# Interface mutations in a minibinder against a DsrE/DsrF family protein

The target was an intracellular sulfur oxidation protein of the DsrE/DsrF family, from Cyclobacteriaceae.

Target sequence: MKIIGSIFFLFICFKTSLFAQHIGLDPIVPGFGMVFQIPEATEVPDPDQEFKIIIDLVSAADNPLQVNRMVDNIARMLNLHGVGGVKKEQLNVKVAVHGGAIYSILNNAYYQKLYGVDNPNLSTYEALKQAGVEFSICGQSLIARGMEPSDMWQGAEMALSMLTTLTKYVPQGYMLMRF

Starting binder sequence: MSEREEFLESLPEDDREFLERLLDAYAEYRGAESIDDIFFPEEEVIRLNEFYVEYFKENISGEDADEIFERLRKKLAKYHFILLREAEKEIDGY

Predicted structure:
Amino acid sequence: MKIIGSIFFLFICFKTSLFAQHIGLDPIVPGFGMVFQIPEATEVPDPDQEFKIIIDLVSAADNPLQVNRMVDNIARMLNLHGVGGVKKEQLNVKVAVHGGAIYSILNNAYYQKLYGVDNPNLSTYEALKQAGVEFSICGQSLIARGMEPSDMWQGAEMALSMLTTLTKYVPQGYMLMRF
Amino acid sequence: MSEREEFLESLPEDDREFLERLLDAYAEYRGAESIDDIFFPEEEVIRLNEFYVEYFKENISGEDADEIFERLRKKLAKYHFILLREAEKEIDGY
Repeated sequence: MKIIGSIFFLFICFKTSLFAQHIGLDPIVPGFGMVFQIPEATEVPDPDQEFKIIIDLVSAADNPLQVNRMVDNIARMLNLHGVGGVKKEQLNVKVAVHGGAIYSILNNAYYQKLYGVDNPNLSTYEALKQAGVEFSICGQSLIARGMEPSDMWQGAEMALSMLTTLTKYVPQGYMLMRF
Repeated sequence: MSEREEFLESLPEDDREFLERLLDAYAEYRGAESIDDIFFPEEEVIRLNEFYVEYFKENISGEDADEIFERLRKKLAKYHFILLREAEKEIDGY
């Protein structure tokens, strides 16, 4: 029993040192965009900085049955800042959805017509909105695809275009990132 | 090999054979010689999805039909995704 206990302790210590570094964290967007703590990192966000970010979200999904990787990456980006000590209230994030990313923000009724399944991205969009992210949809992208504003997730604002959304906010100090 | 062909070849044999028969039947329904002669923007993909529902009802029955329907529907959803991506390339003038 004591000998077995000592061997088991050493085995646990060995195992925990190999795997303990990969603890998943989601401090800003609970349940979405899990990221890892990097205890050795010295290049980290300034926890007192205000962040203004506008995301050009254009990338199509790889798989219509799964969350679009770039939509998930928005949650990851927020959570990475949170791991670095940034609070939700310091993150001012806008997302302009267009191009192939339009399919990720369809409501379930339209997604069902195209794919026969509910849109897997909607719970991620709801969580991001709850975290304070603002979404706009390029109206030009809808016209190009024969879609209507009523075919979209209703948590987003309808924009004239993604281009005019960018030229509105980038001069206001929003850092542009493309997903 | 095309992305469509790669996808179909990745499937279990029975699923692949069902989807190939579906696509052949759809081509005939649309008056085309082959599925490859049909352009698939959103409206056409919706039409194919509606056709699948009726085609399935005509060809599969039994206690497991609902499970089989949902399994094949998910695979068809991936095929529809490829069709729409191809249509996007032609429309964008890429």

All structures and effects reported here were computed by a predictive model rather than measured, and real binding may differ.

## The middle of helix 4 and the face of helix 3

The binder mutation F81N was predicted to be strongly affinity-enhancing. On helix 4, phenylalanine had rested against target A61, D62, P64 and Y115. Asparagine still touched P64 but formed hydrogen bonds with Y115 and the backbone of A61, suggesting that this site suited a polar partner better than a nonpolar ring. This variant became the running best.

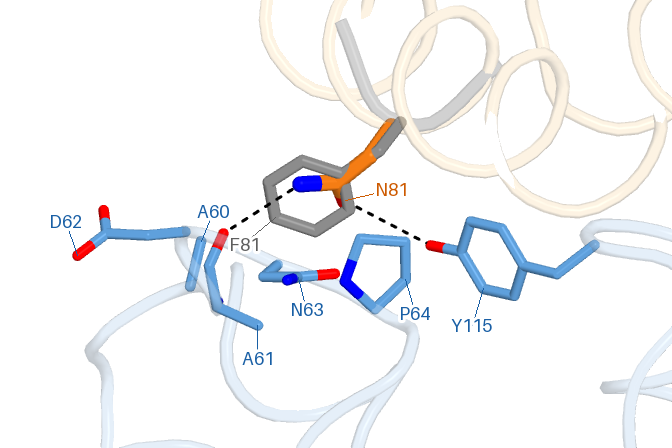
F81N beside target A61, D62, P64 and Y115, with the old side chain in gray, the new in orange and target residues in blue. Throughout, dashed lines are the polar contacts of just the one model drawn; the text counts only contacts that most of the models share.

The I46Y variant was modelled as engaging the target far less strongly than the running best did. Isoleucine on helix 3 had lain against target K113 and L114, whereas the variant could not be placed reliably. The larger ring may have been hard to accommodate.

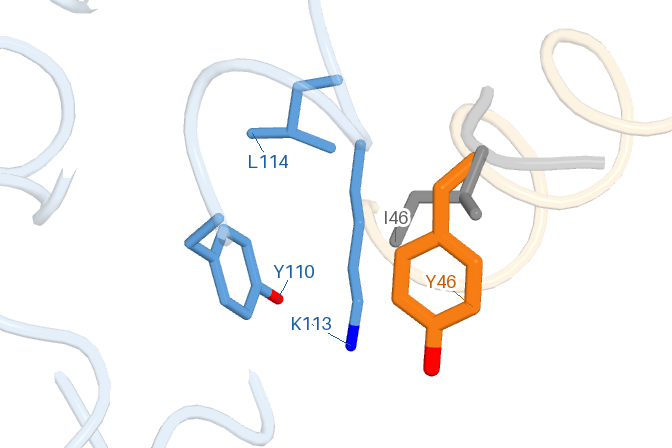
I46Y with target Y110, K113 and L114.

The predicted affinity conferred by H80W+L84W trailed that of the running best by a wide margin. On helix 4, binder H80 had hydrogen-bonded to the backbone of target L114 and touched Y115, while binder L84 had nestled among target Y103, L114 and Y115. No dependable complex emerged with the tryptophans. Crowding was plausible, but neither mutation could be singled out.

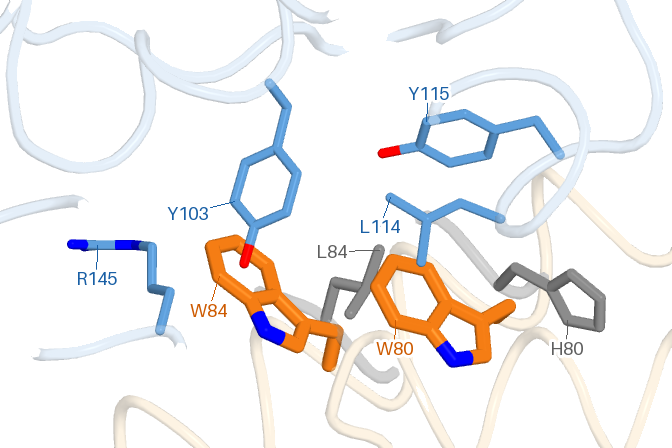
H80W+L84W, laid onto the earlier design's pose, with target Y103, L114, Y115 and R145.

Should the binder carry I46D, its affinity was expected to fall sharply. The binding arrangement became uncertain. Aspartate, being short and charged, was probably a poor replacement for the hydrocarbon surface that isoleucine had presented to target K113 and L114.

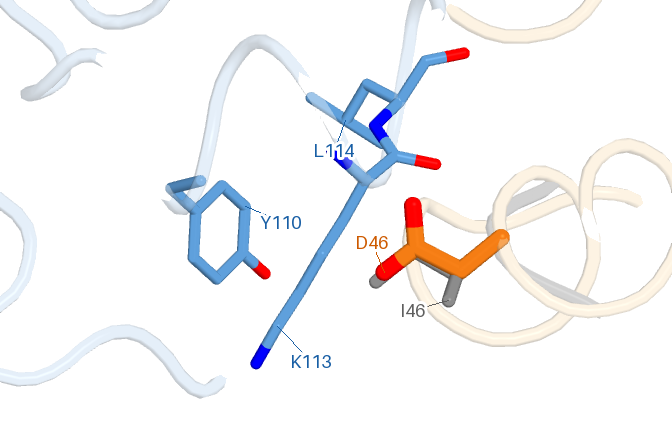
I46D, superimposed on the earlier design's pose, with target Y110, K113 and L114.

Judged against the running best, V45Y conferred greatly diminished predicted binding. Valine on helix 3 had touched target L114, and with tyrosine the model found no convincing orientation. Because binder I46, H80 and L84 also surrounded that leucine, there may have been little room for a ring.

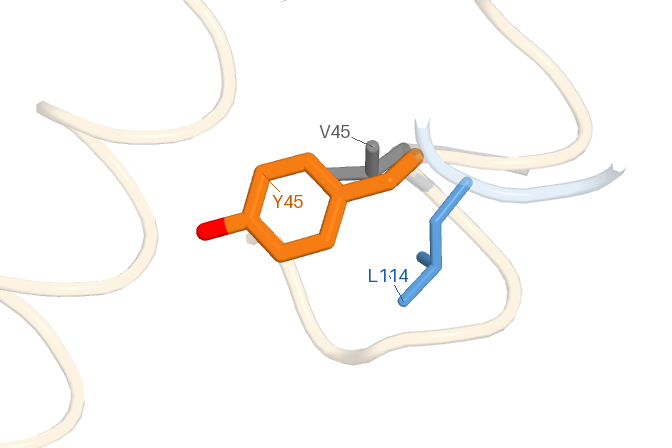
V45Y next to target L114.

## Contacts around the target's loops and L114

K74M+D92G was predicted to be roughly affinity-neutral and was not retained. Methionine on helix 4 met target L65 as lysine had, consistent with a contact that needed only an aliphatic chain. Further along the helix, glycine removed a marginal contact with target R145. Elsewhere, binder E42 gained a salt bridge to R145 and binder Y94 reached target A144, without net benefit.

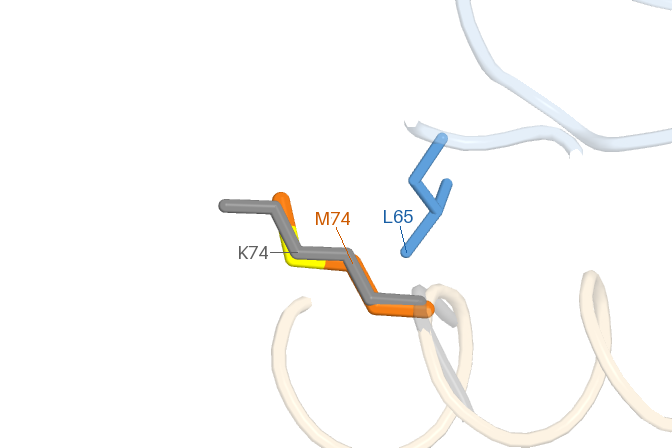
K74M next to target L65.

In the prediction, the R85K variant engaged the target about as strongly as the running best did. Lysine on helix 4 preserved arginine's contact with target A60 but lost its hydrogen bond to the backbone of A61. That bond apparently contributed little, and the running best was left unchanged.

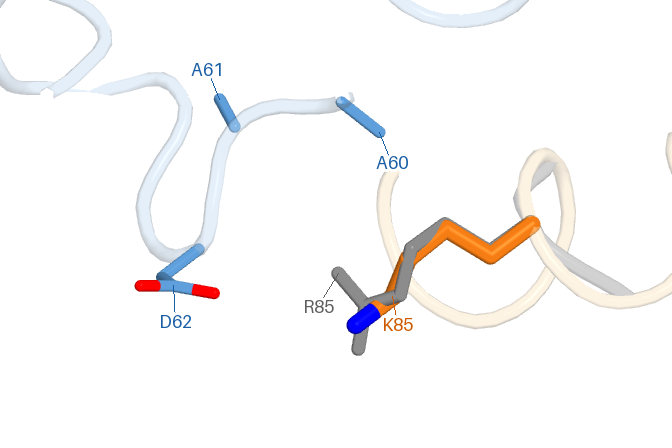
R85K with target A60, A61 and D62.

The computed affinity of I46Q+R73N fell far short of that of the running best. Binder I46 had adjoined target K113 and L114, and R73 on binder helix 4 had hydrogen-bonded to the backbone of target G116. The variant's placement was too uncertain to assign new contacts. Given the earlier results at position 46, losing isoleucine might have sufficed, leaving the effect of R73N unknown.

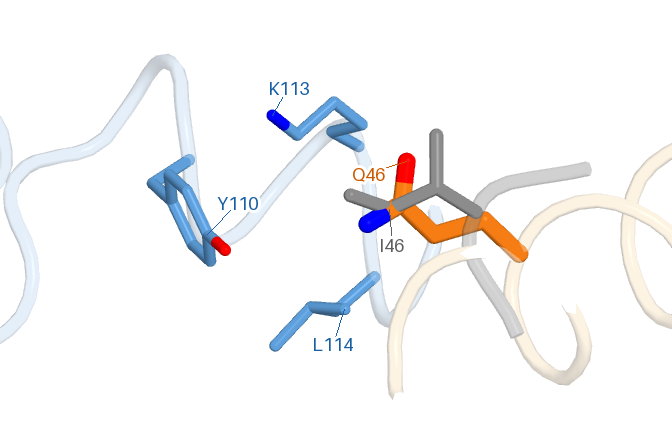
I46Q with target Y110, K113 and L114.

Were the binder to carry R73Q, its affinity was predicted to rise. Glutamine stayed against target G116, but its hydrogen bond went to the backbone of Y115 instead of G116. The shorter, neutral amide may have fitted this end of the target helix better. The gain came even though binder N49 lost its hydrogen bonds to the backbone of target Q112 and K113. R73Q joined F81N in the running best.

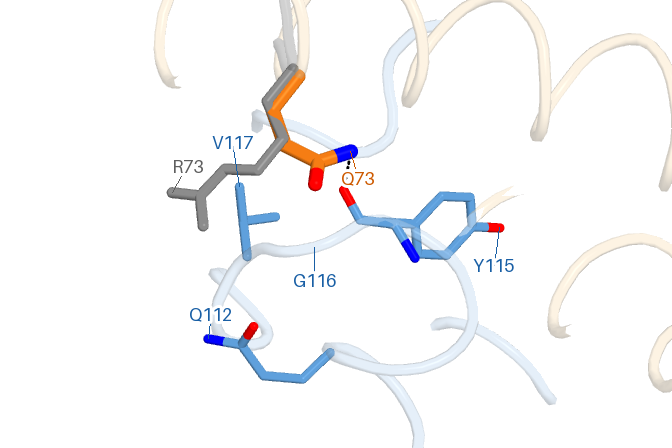
R73Q with target Q112, Y115, G116 and V117.

Relative to the new running best, V45F gave much poorer modelled binding. Where valine had fitted against target L114, phenylalanine yielded no trustworthy bound structure. The similar result with tyrosine pointed to aromatic bulk, rather than the hydroxyl group, as the likely difficulty.

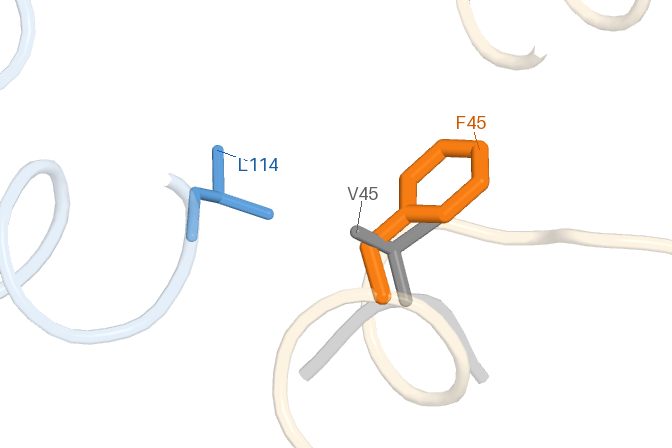
V45F next to target L114.

The prediction for N81H+Y94G was approximately affinity-neutral, and the pair was not carried forward. Histidine reproduced asparagine's hydrogen bonds to target Y115 and the A61 backbone, suggesting that a ring was acceptable at position 81 if it could hydrogen-bond. Glycine removed the terminal tyrosine's faint contact with target H98 and M162, and binder R85 lost touch with target A60.

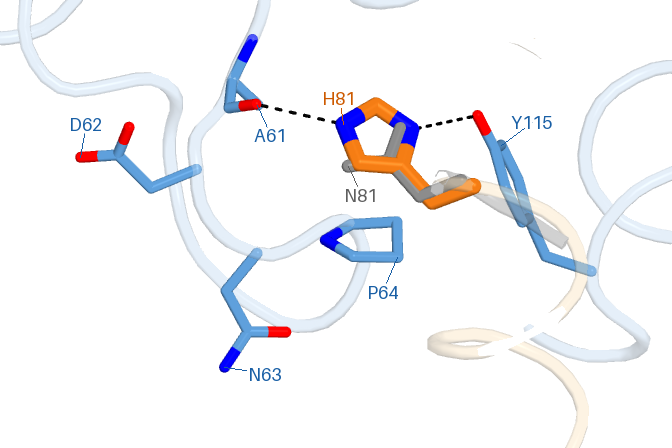
N81H with target A61, D62, P64 and Y115.

The Y94S variant was expected to engage the target about as strongly as the running best, which it did not replace. Tyrosine at the binder's C-terminus had only grazed target H98 and M162, and serine made no persistent contact. The position therefore appeared peripheral.

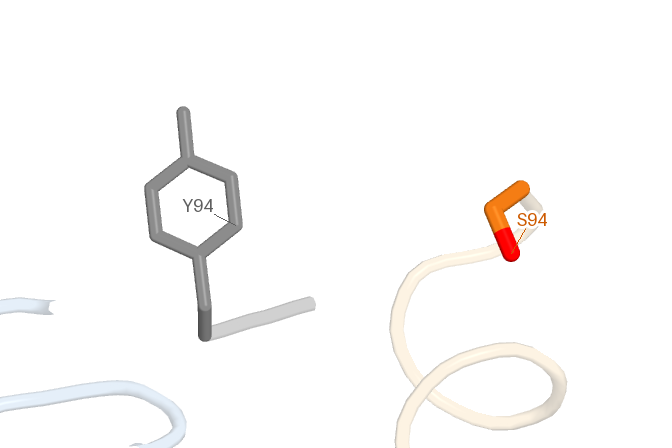
Y94S, with the old binder laid onto the new pose and no target residue near enough to be drawn.

The predicted affinity conferred by I46V+K74I trailed that of the running best. Binder I46 by now touched target Y110 as well as K113 and L114, but valine, one carbon smaller, did not reach Y110. Isoleucine at position 74 preserved the contact with target L65. Reduced packing at position 46 was a reasonable explanation, although the mutations were not tested separately.

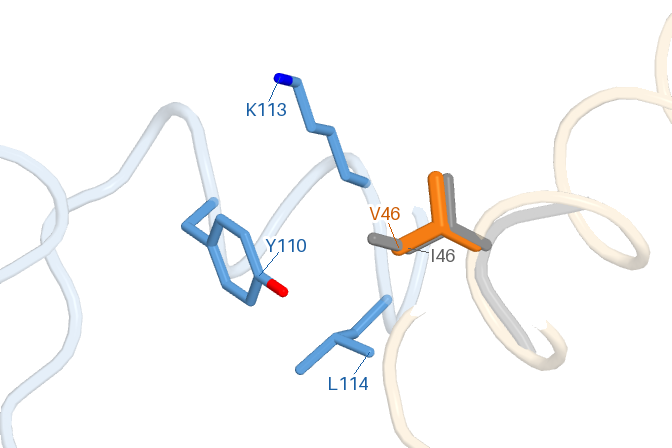
I46V with target Y110, K113 and L114.

With Q73D in the binder, affinity was expected to fall steeply. Aspartate remained against target G116 but lost the hydrogen bond to the Y115 backbone. It is shorter than glutamine and, unlike glutamine or arginine, has no side-chain donor, which might explain the decline. Binder E42 also lost contact with target M147, while binder N49 regained its bond to the backbone of target K113.

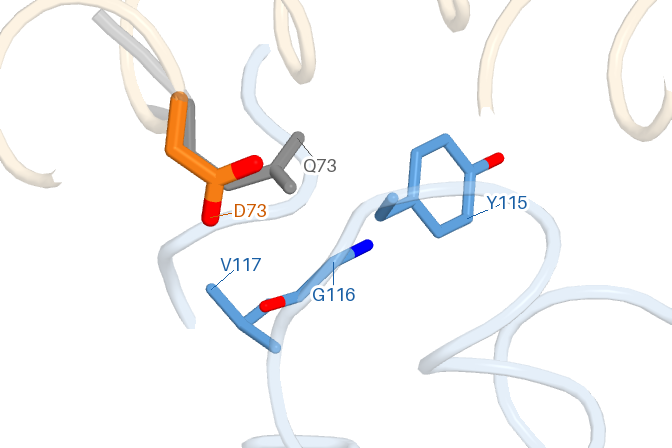
Q73D with target Y115, G116 and V117.

Judged against the running best, I46E conferred much weaker computed binding. Glutamate formed a salt bridge with target K113 but gave up isoleucine's contacts with Y110 and L114, and binder E42 lost its packing against target Y103 and M147. The charge pair seemingly could not make up for the missing hydrophobic contact.

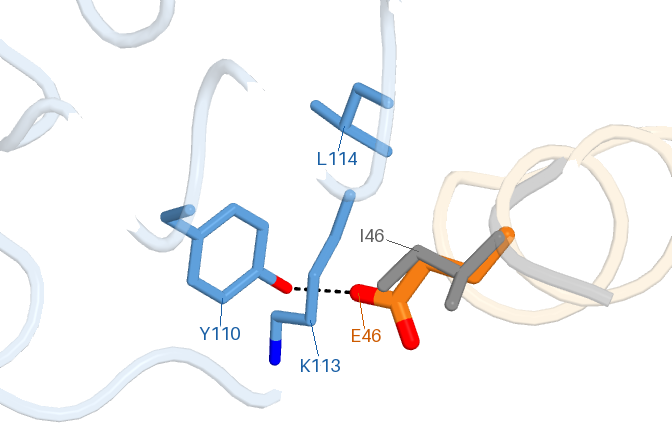
I46E with target Y110, K113 and L114.

## The surfaces around target Y103, R145 and Y115

E42P+E88D was predicted to be affinity-enhancing and was carried into the running best. Proline gave up glutamate's hydrogen bond to target Y103 but still lay against Y103, R145 and M147. Aspartate at position 88 kept the hydrogen bond to Y103 and the salt bridge to R145, and binder I91 newly met target A144 and R145. Proline may have stiffened its part of helix 3, or the shorter acid may have drawn helix 4 closer, but neither mutation could be credited alone.

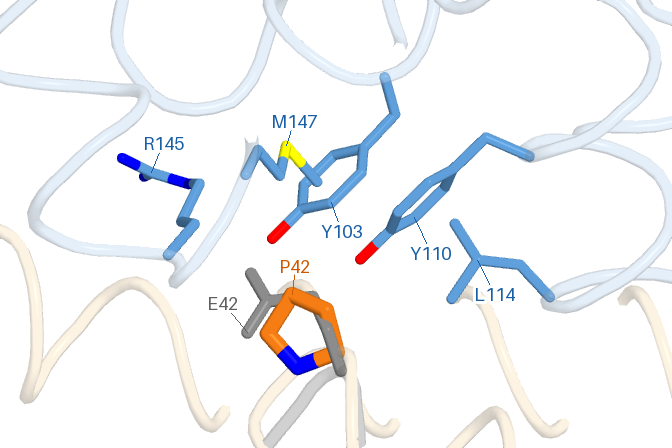
E42P with target Y103, R145 and M147.

The I46Y+D88W variant was modelled as engaging the target far less strongly than the running best did. Tyrosine touched target K113 but no longer Y110 or L114. Tryptophan lay against target G99 and G100, abandoning aspartate's polar bonds to Y103 and R145, while binder R85 bonded again to the backbone of target A61. Since I46Y alone had been highly unfavorable, the cost of D88W remained unresolved.

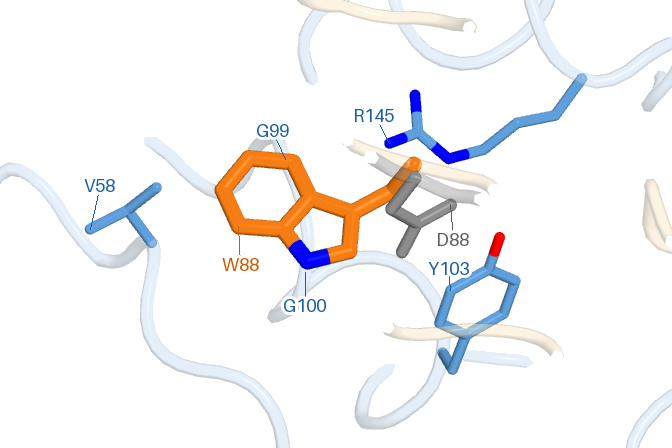
D88W with target G99, G100, Y103 and R145.

The affinity computed for A77L lay far below that of the running best. Alanine on helix 4 had sat against target Y115, and leucine kept that contact while adding target L65. The contacts did not explain the decline, although a larger side chain might have strained a close fit.

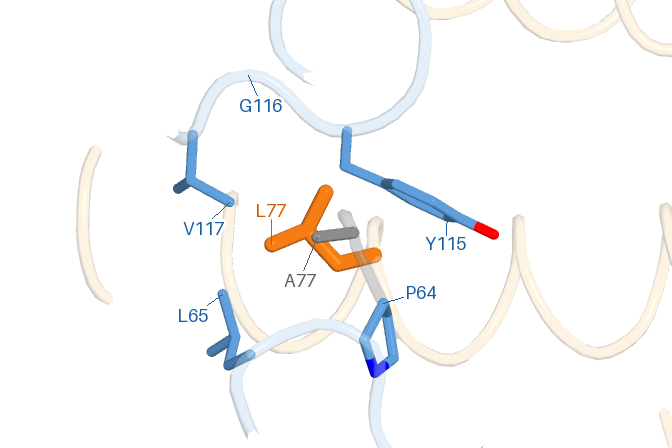
A77L with target P64, L65 and Y115.

## The interface as a whole

The best design overall carried E42P+R73Q+F81N+E88D. It was predicted to bind far better than the starting design, and its interface was modelled with confidence.

Final binder sequence: MSEREEFLESLPEDDREFLERLLDAYAEYRGAESIDDIFFPPEEVIRLNEFYVEYFKENISGEDADEIFERLQKKLAKYHNILLREADKEIDGY

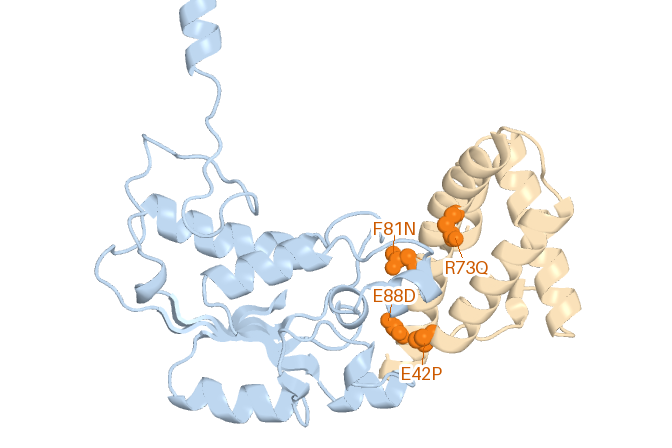
The final complex, with the target in pale blue, the binder in pale orange and side chains that differ from the start as orange spheres.

The predictions favored a closely fitted, largely nonpolar core around target L114 and Y115, formed by binder V45, I46, A77, H80 and L84. Around it they favored hydrogen-bond donors facing the target backbone: glutamine at position 73 and, most clearly, asparagine at 81, where histidine also appeared acceptable. Near target Y103 and R145, they preferred proline at 42 together with aspartate at 88, with binder I91 extending the contact to target A144. Binder positions 85 and 94, and probably 74 and 92, were more tolerant.

The predictions disfavored aromatic residues at binder position 45, tyrosine or an acid in place of isoleucine at 46, aspartate at 73, leucine at 77 and paired tryptophans at 80 and 84. Overall, they favored keeping the core side chains compact and satisfying the polar groups beside them over adding bulk or charge to the core.